The target is a DUF370 domain-containing protein from Eubacteriaceae.

Target sequence: MLLHLGEDEMVLLKDIVAIINLEQDYIPKYTQEFLEIVEEKGLIKRISQNPKSFVLTEIDHKFFIYYSPISSSTLLKRMGFIDRLSQEELI

Starting minibinder sequence: HLYQAVLNIKVKEGGKETYQQALMRIPSSTALKLMILRIALGQAIPDSHEEKLEKAAEKALKRAIKAREELEKAGVEEAVVPINIDVDLN

Here is the predicted structure of the unmutated complex.
Amino acid sequence: MLLHLGEDEMVLLKDIVAIINLEQDYIPKYTQEFLEIVEEKGLIKRISQNPKSFVLTEIDHKFFIYYSPISSSTLLKRMGFIDRLSQEELI
Amino acid sequence: HLYQAVLNIKVKEGGKETYQQALMRIPSSTALKLMILRIALGQAIPDSHEEKLEKAAEKALKRAIKAREELEKAGVEEAVVPINIDVDLN
Repeated sequence: MLLHLGEDEMVLLKDIVAIINLEQDYIPKYTQEFLEIVEEKGLIKRISQNPKSFVLTEIDHKFFIYYSPISSSTLLKRMGFIDRLSQEELI
Repeated sequence: HLYQAVLNIKVKEGGKETYQQALMRIPSSTALKLMILRIALGQAIPDSHEEKLEKAAEKALKRAIKAREELEKAGVEEAVVPINIDVDLN
């Protein structure tokens, strides 16, 4: 199953490690420390101009970060219970 | 094999209350769990309240570890569990 992150970016639900809100004027301490780790490991960053969330994925022990213009609450709603629960927003 | 937690983060300061949600996979690595918890809580708890952030992160970490253990015992292959985190900054 795929999750749409905006701007034609899609990720597999099973690869998602974290989805975190990002609507602050500054970068909190722990977020800044994490981004330094990601850069050290040579991860590919995809940045929108006005991100509302970031999505951390892991494939074969490699992390990728996506900056999404879609809020974390909206992304979580879209992820909610994908089997027989209807995706009302698809209509 | 795929265990995820929805973190429901409620923070009170004065008469004001905020609510945020985050998702984290419940990985085997304690260091990764704690890092993700700190990042998610950092979006809701100001840096000036680091001690309360750390307490909330440790409490949530224990809940995530316990939830994983229970799911593994039950033989559940996939699950999404809520972890409610209530922080009072007053």

Nothing here comes from measurement: every structure and every outcome is a computed prediction.

Q: The first trial makes Q43I in the starting design, our initial parent. In the binder's first helix, Gln43 lies against target Ile20, Asn21 and Pro28, and hydrogen-bonds to Thr31 and, through its backbone, Gln24. Before I order Q43I, is it predicted to hurt binding?

A: Yes, predicted binding suffers badly, and no reliable bound arrangement emerges. Isoleucine cannot make glutamine's side-chain hydrogen bond, which may matter in this parent.

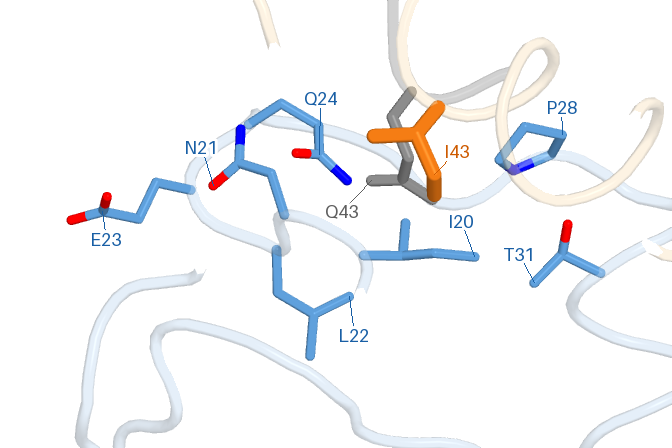
Q43I near target Ile20, Asn21, Pro28 and Thr31, with the old side chain gray, the new one orange and target residues blue. Dashes in these pictures mark polar contacts in a single prediction; some don't hold up in repeat predictions, and the text doesn't count them.

Q: Binder Leu23, in the second strand, pairs backbones with target Ile19 and nestles against Ile19, Leu76 and Met79. Binder Glu54, in the second helix, hydrogen-bonds to target Tyr30. Could you check whether L23D+E54R is predicted to give the target a stronger partner?

A: No, a far weaker one is predicted, with no convincing placement. Putting a charge among hydrophobic side chains is a likely cost, though neither substitution is tested alone.

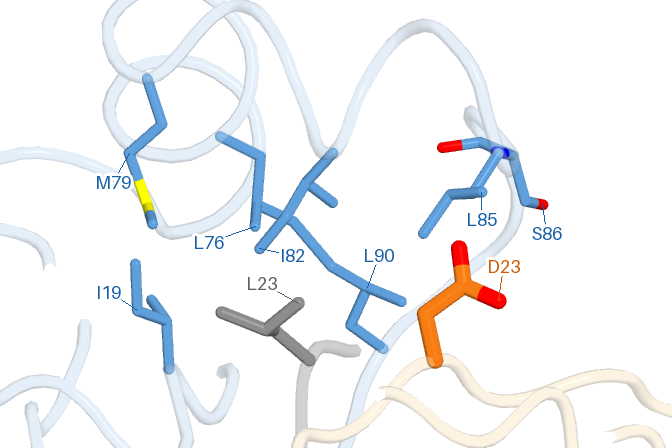
L23D beside target Ile19, Leu76 and Met79.

Q: Binder Leu32, in the first helix, rests on target Phe63. Assume L32Y is introduced. Is binding predicted to drop?

A: Yes, it is predicted to drop sharply, and the docking becomes uncertain. Tyrosine's rigid ring and polar tip may fit poorly where leucine sits.

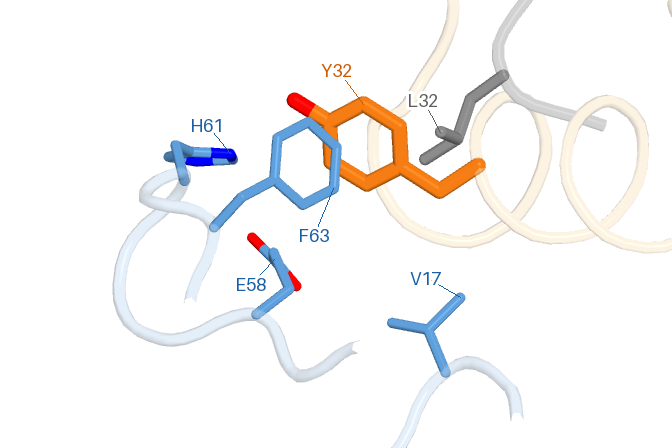
L32Y beside target Val17, Glu58 and Phe63.

Q: Binder Val6, in the first strand, grazes target Leu76, while binder Leu53, in the second helix, leans on target Tyr30. Excuse the basic question, but what does V6I+L53H do to predicted affinity?

A: It greatly reduces predicted affinity, leaving no dependable model of the complex. Histidine may be too polar a neighbour for Tyr30, or isoleucine may crowd the strand; the trial cannot separate them.

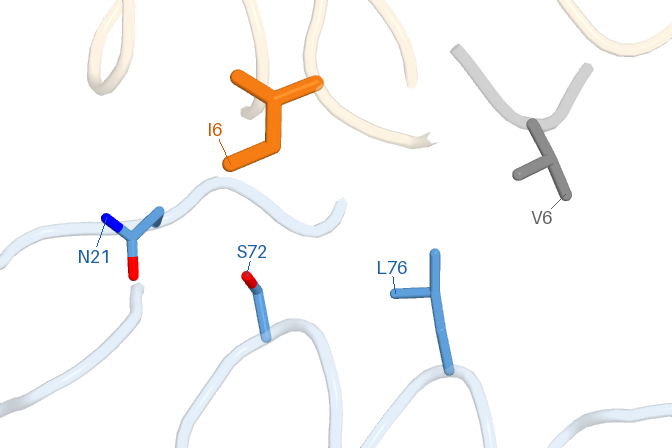
V6I, laid onto the parent's pose, near target Asn21, Ser72 and Leu76.

Q: Binder Ala22, in the second strand, only brushes target Ile19, Ile20 and Leu76. Would one expect the A22H variant to bind less well than the parent?

A: No, comparable binding is expected, and the parent stays. His22 contacts target Ile20 and Asn21 and hydrogen-bonds to the Asn21 backbone. Losses elsewhere may cancel this gain: binder Arg25 gives up its salt bridge to target Glu58, and the binder's first helix loses some packing.

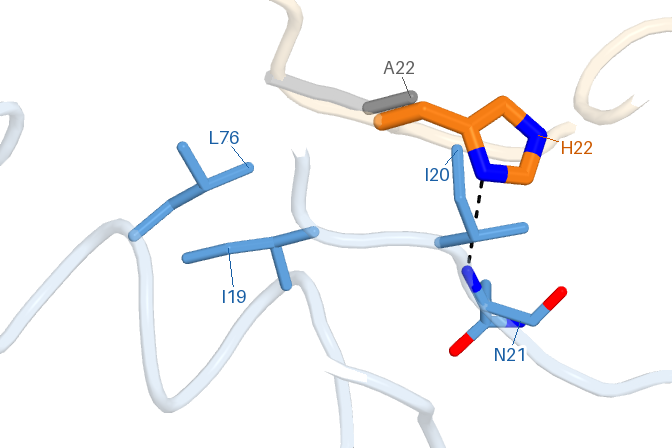
A22H beside target Ile19, Ile20 and Asn21.

Q: A22L puts a larger hydrophobic side chain at that same lightly engaged position. Before it goes on the order sheet, does it hurt predicted binding?

A: Yes, predicted binding suffers. Leu22 finds no lasting target contact, and neighbouring binder Leu23 loses its backbone bond and packing with target Ile19. Since histidine is tolerated, size alone is an unlikely cause; leucine's shape may disturb the strand pairing with no hydrogen bond to compensate.

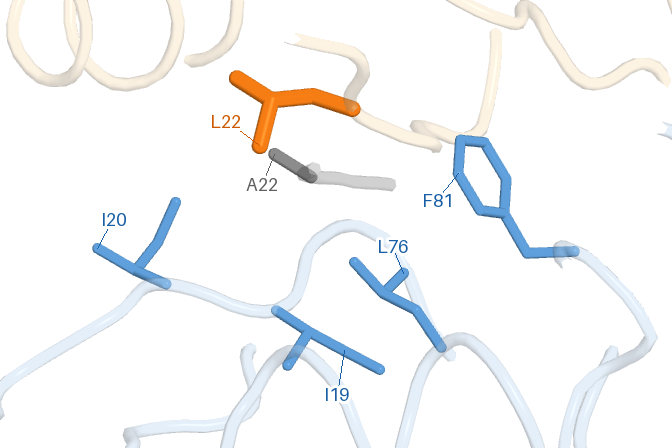
A22L beside target Ile19, Ile20 and Leu76.

Q: Binder Thr18, in the second strand, has no consistent contact with the target. If you have time, could you check whether T18I is predicted to make a stronger partner?

A: Yes, a stronger partner is predicted, and it becomes the parent. Ile18 makes no consistent contact either, but binder Val6 now meets target Leu76, and binder Leu32 meets target Val17. The effect is presumably indirect, perhaps through a steadier strand.

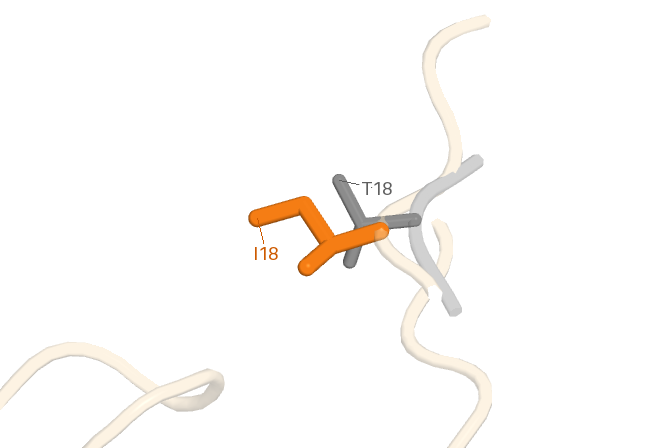
T18I, with no target residue close enough to draw.

Q: In this parent, binder Gln43 touches target Asn21 and Pro28 and hydrogen-bonds to Thr31 and the Glu23 backbone. Suppose Q43I is introduced here. Is binding predicted to drop?

A: No, it is predicted to rise, and Q43I is carried forward with T18I. The binder shifts, setting Ile43 against target Leu22 and Gln24. Binder Gln20 gains hydrogen bonds to target Asn21, and binder Gln21 trades its backbone bond to target Ser72 for backbone pairing with Asn21. This extended pairing plausibly outweighs the contacts lost. The same substitution fares badly without T18I, so its effect depends on the surrounding sequence.

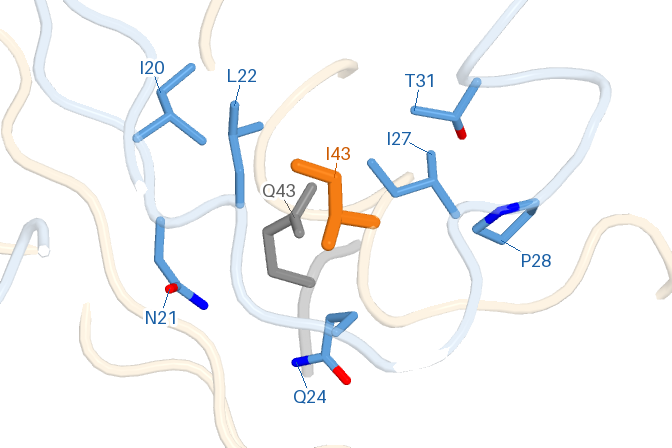
Q43I beside target Asn21, Leu22, Gln24 and Thr31.

Q: In the binder's first helix, Ile39 sits among target Ile20, Phe34, Leu35, Val38 and Phe54, and the backbone of binder Gly42 hydrogen-bonds to target Thr31. What does I39V+G42R do to computed affinity?

A: It reduces predicted affinity severely, and the binder has no clear position on the target. Valine may underfill the hydrophobic patch, and arginine may not fit where glycine allows a close approach. Either or both could be responsible.

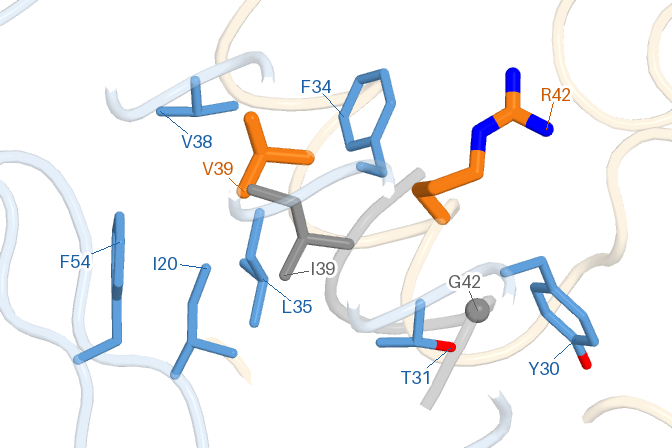
I39V+G42R near target Ile20, Thr31, Phe34 and Phe54.

Q: Binder Ile36, on the same helix, covers target Ala18. Would the I36E variant be expected to bind less well than the parent?

A: Yes, it is predicted to bind much more weakly, with no trustworthy bound structure. Glutamate probably pays heavily for shedding water against this nonpolar surface.

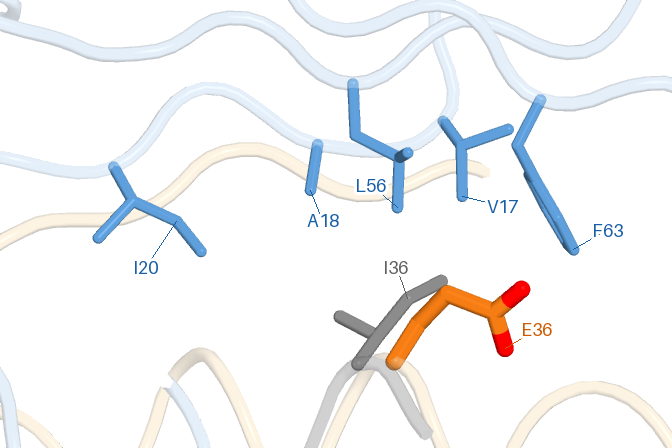
I36E beside target Val17, Ala18 and Leu56.

Q: Binder Arg38, in the first helix, hydrogen-bonds to target Thr31 and lies along Phe34. Binder Glu50, in the second helix, touches target Tyr30. Before I order R38Q+E50F, should I expect it to hurt binding?

A: Yes, predicted binding suffers greatly. Neither new residue keeps hold of the target, binder Met35 loses target Phe34, and binder Ile39 loses target Phe54. The pair seems to loosen the helical side of the interface, though the blame cannot be divided.

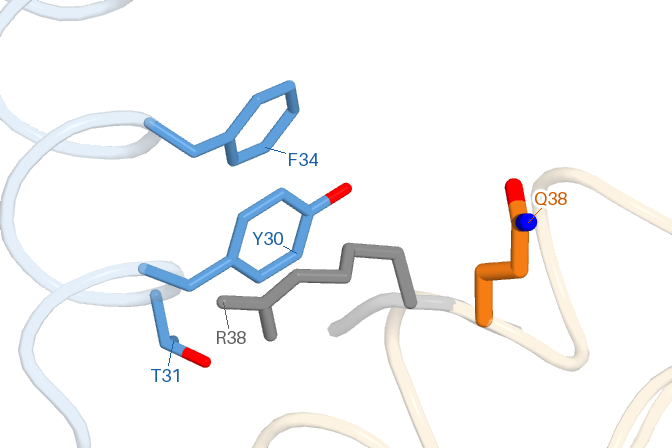
R38Q beside target Tyr30, Thr31 and Phe34.

Q: Binder Ile45, in a loop, skims target Pro28. Could you check whether I45F is predicted to give the target a stronger partner?

A: No, an equivalent one is predicted, so the parent is kept. Phe45 also only skims Pro28, while several contacts rearrange elsewhere, mostly around target Tyr30. This position may be too peripheral for a larger ring to help.

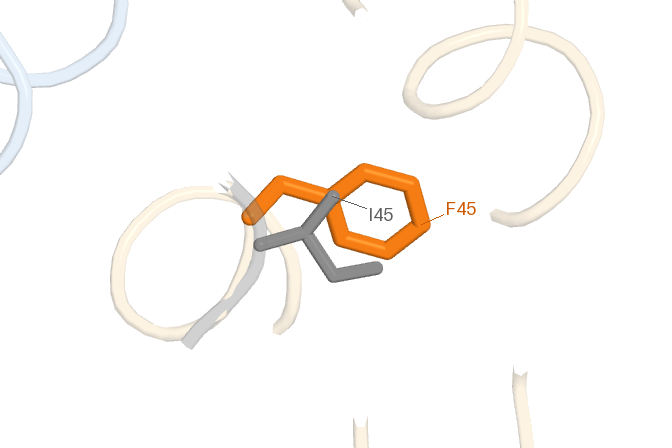
I45F, with no target residue near enough to be shown.

Q: Binder Met24, in the second strand, makes only glancing contact with target Val17. Assume M24N is introduced. Is binding predicted to drop?

A: Yes, a steep drop is predicted, and the complex is no longer well defined. So slight a contact does not explain this. Asparagine, which is polar and poorly suited to strands, may unsettle the segment that pairs with the target.

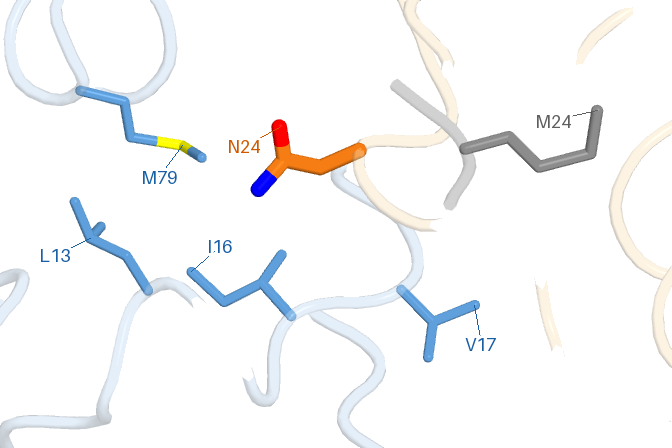
M24N near target Ile16, Val17 and Met79.

Q: In the current parent, binder Ala22 sits against target Ile20. Forgive a simple question, but what does A22N do to modelled affinity?

A: It reduces predicted affinity greatly. Asn22 keeps the Ile20 contact and hydrogen-bonds to the backbone of target Asn21, but binder Gln20 and Gln21 lose their bonds to that backbone. The new side chain may compete with the strand pairing. Histidine's similar bond is tolerated in the starting design, which has no such pairing at Asn21 to lose.

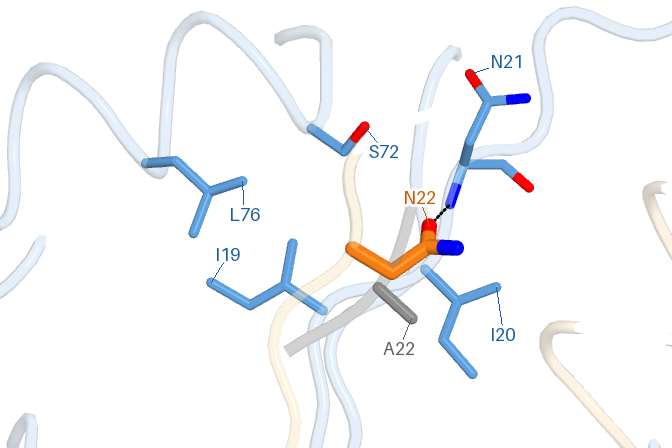
A22N beside target Ile20, Asn21 and Ser72.

Q: Binder Ile43 rests against target Leu22 and Gln24. Would one expect the I43F variant to bind less well than the parent?

A: Yes, it is expected to bind far less well. Phe43 keeps both neighbours and also reaches target Ile20, Ile27, Pro28 and Thr31, yet binder Gln20 and Gln21 each lose a bond to target Asn21. The ring may gain its packing at the expense of the strand's alignment.

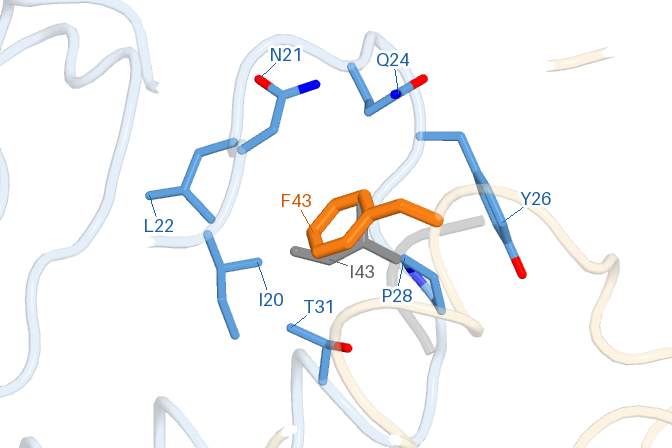
I43F among target Ile20, Leu22, Gln24 and Pro28.

Q: Binder Gln21 pairs backbones with target Asn21 and touches Leu76. Before I put Q21L on the order sheet, does it hurt predicted binding?

A: Yes, predicted binding suffers heavily. Leu21 still touches Leu76, but its backbone pairing disappears, as does a bond from binder Gln20 to target Asn21. Leucine has the same backbone groups, so its branched side chain probably shifts how the strand sits.

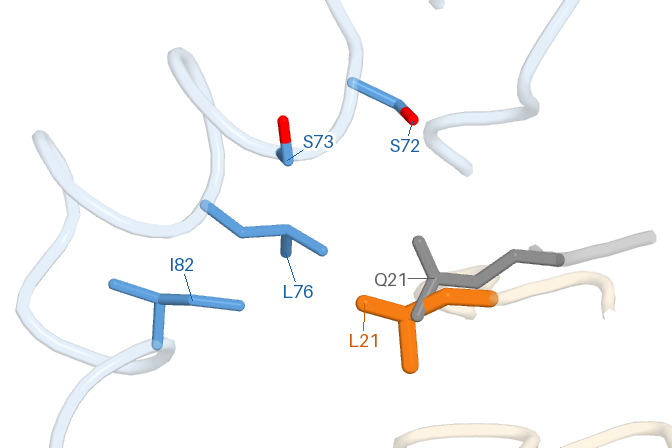
Q21L beside target Ser72, Ser73 and Leu76.

Q: Binder Gln4, in the first strand, scarcely reaches target Met79, and binder Glu78, in the third strand, has no lasting target contact. Could you check whether Q4Y+E78G is predicted to make a stronger partner?

A: Yes, a stronger partner is predicted, and both substitutions join the parent. Tyr4 lies against target Ile16 and hydrogen-bonds to the backbones of Leu13 and Ile16, while Gly78 remains unengaged. The contacts point toward tyrosine, but this trial cannot assign the credit.

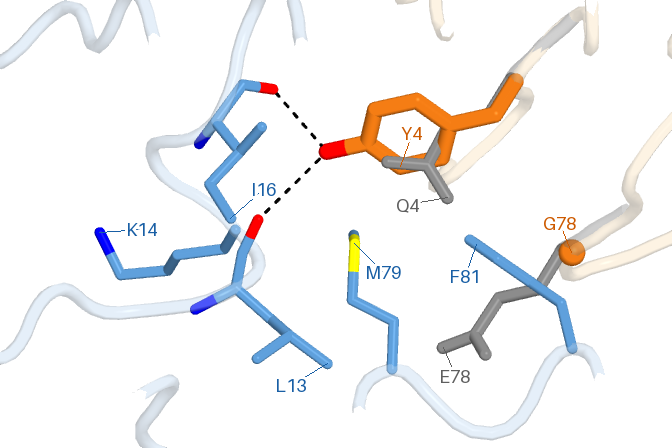
Q4Y+E78G, with target Leu13, Lys14, Ile16 and Met79.

Q: Assume Y4F is introduced, removing the hydroxyl with which binder Tyr4 bonds to target Leu13 and Ile16. Is binding predicted to drop?

A: Yes, it is predicted to drop a long way, so Tyr4 stays. Phe4 still touches Ile16 but cannot make those bonds, and binder Tyr19, Gln20 and Gln21 also lose hydrogen bonds to the target. As only the hydroxyl differs, it appears to be an anchor that helps align the wider interface.

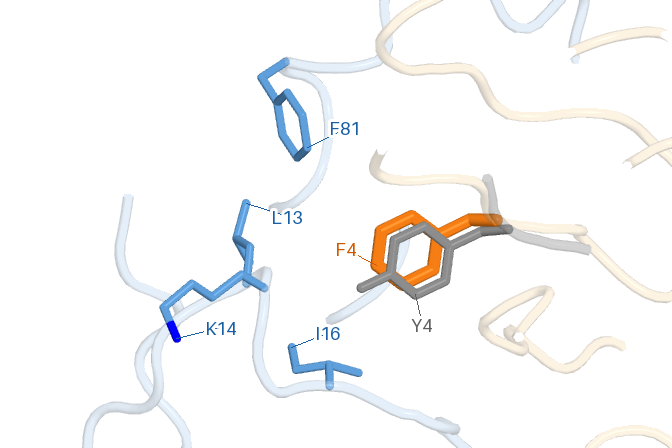
Y4F beside target Leu13, Lys14 and Ile16.

The best design overall carries Q4Y+T18I+Q43I+E78G and is predicted to bind far better than the start, with a confidently modelled interface.

Final sequence: HLYYAVLNIKVKEGGKEIYQQALMRIPSSTALKLMILRIALGIAIPDSHEEKLEKAAEKALKRAIKAREELEKAGVEGAVVPINIDVDLN

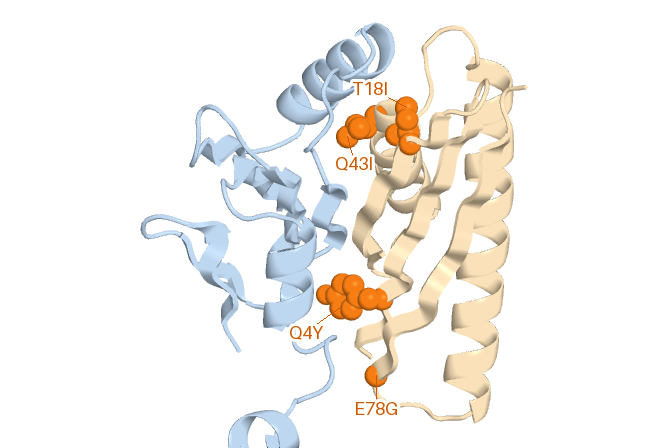
The final complex, with the target pale blue, the binder pale orange and side chains that differ from the start as orange spheres.

For this target, the predictions favor a binder strand that pairs along the target's own: binder Gln21, Leu23 and Arg25 bond backbone to backbone with target Asn21, Ile19 and Val17. Side chains reinforce the pairing, with binder Gln21 bonding to target Ser72, hydrophobic binder Leu23 covering target Ile19, Leu76 and Met79, and binder Arg25 forming a salt bridge with target Glu58. Nearby on the binder, the predictions favor keeping small alanine at 22 and methionine at 24, and placing tyrosine at 4, where its hydroxyl reaches the target backbone.

On the binder's first helix, they favor aliphatic side chains: Leu32 against target Val17 and Phe63, Ile36 over target Ala18, and Ile39 in the patch around target Phe34. Binder Arg38 and Gly42 hold target Thr31, though these two and Ile39 are changed only in paired substitutions. Isoleucine at binder position 43 helps only once Ile18 is present.

The predictions argue against charges on the hydrophobic contacts, aromatic rings at binder positions 32 and 43, and any side chain that gains contacts of its own by disrupting the backbone pairing.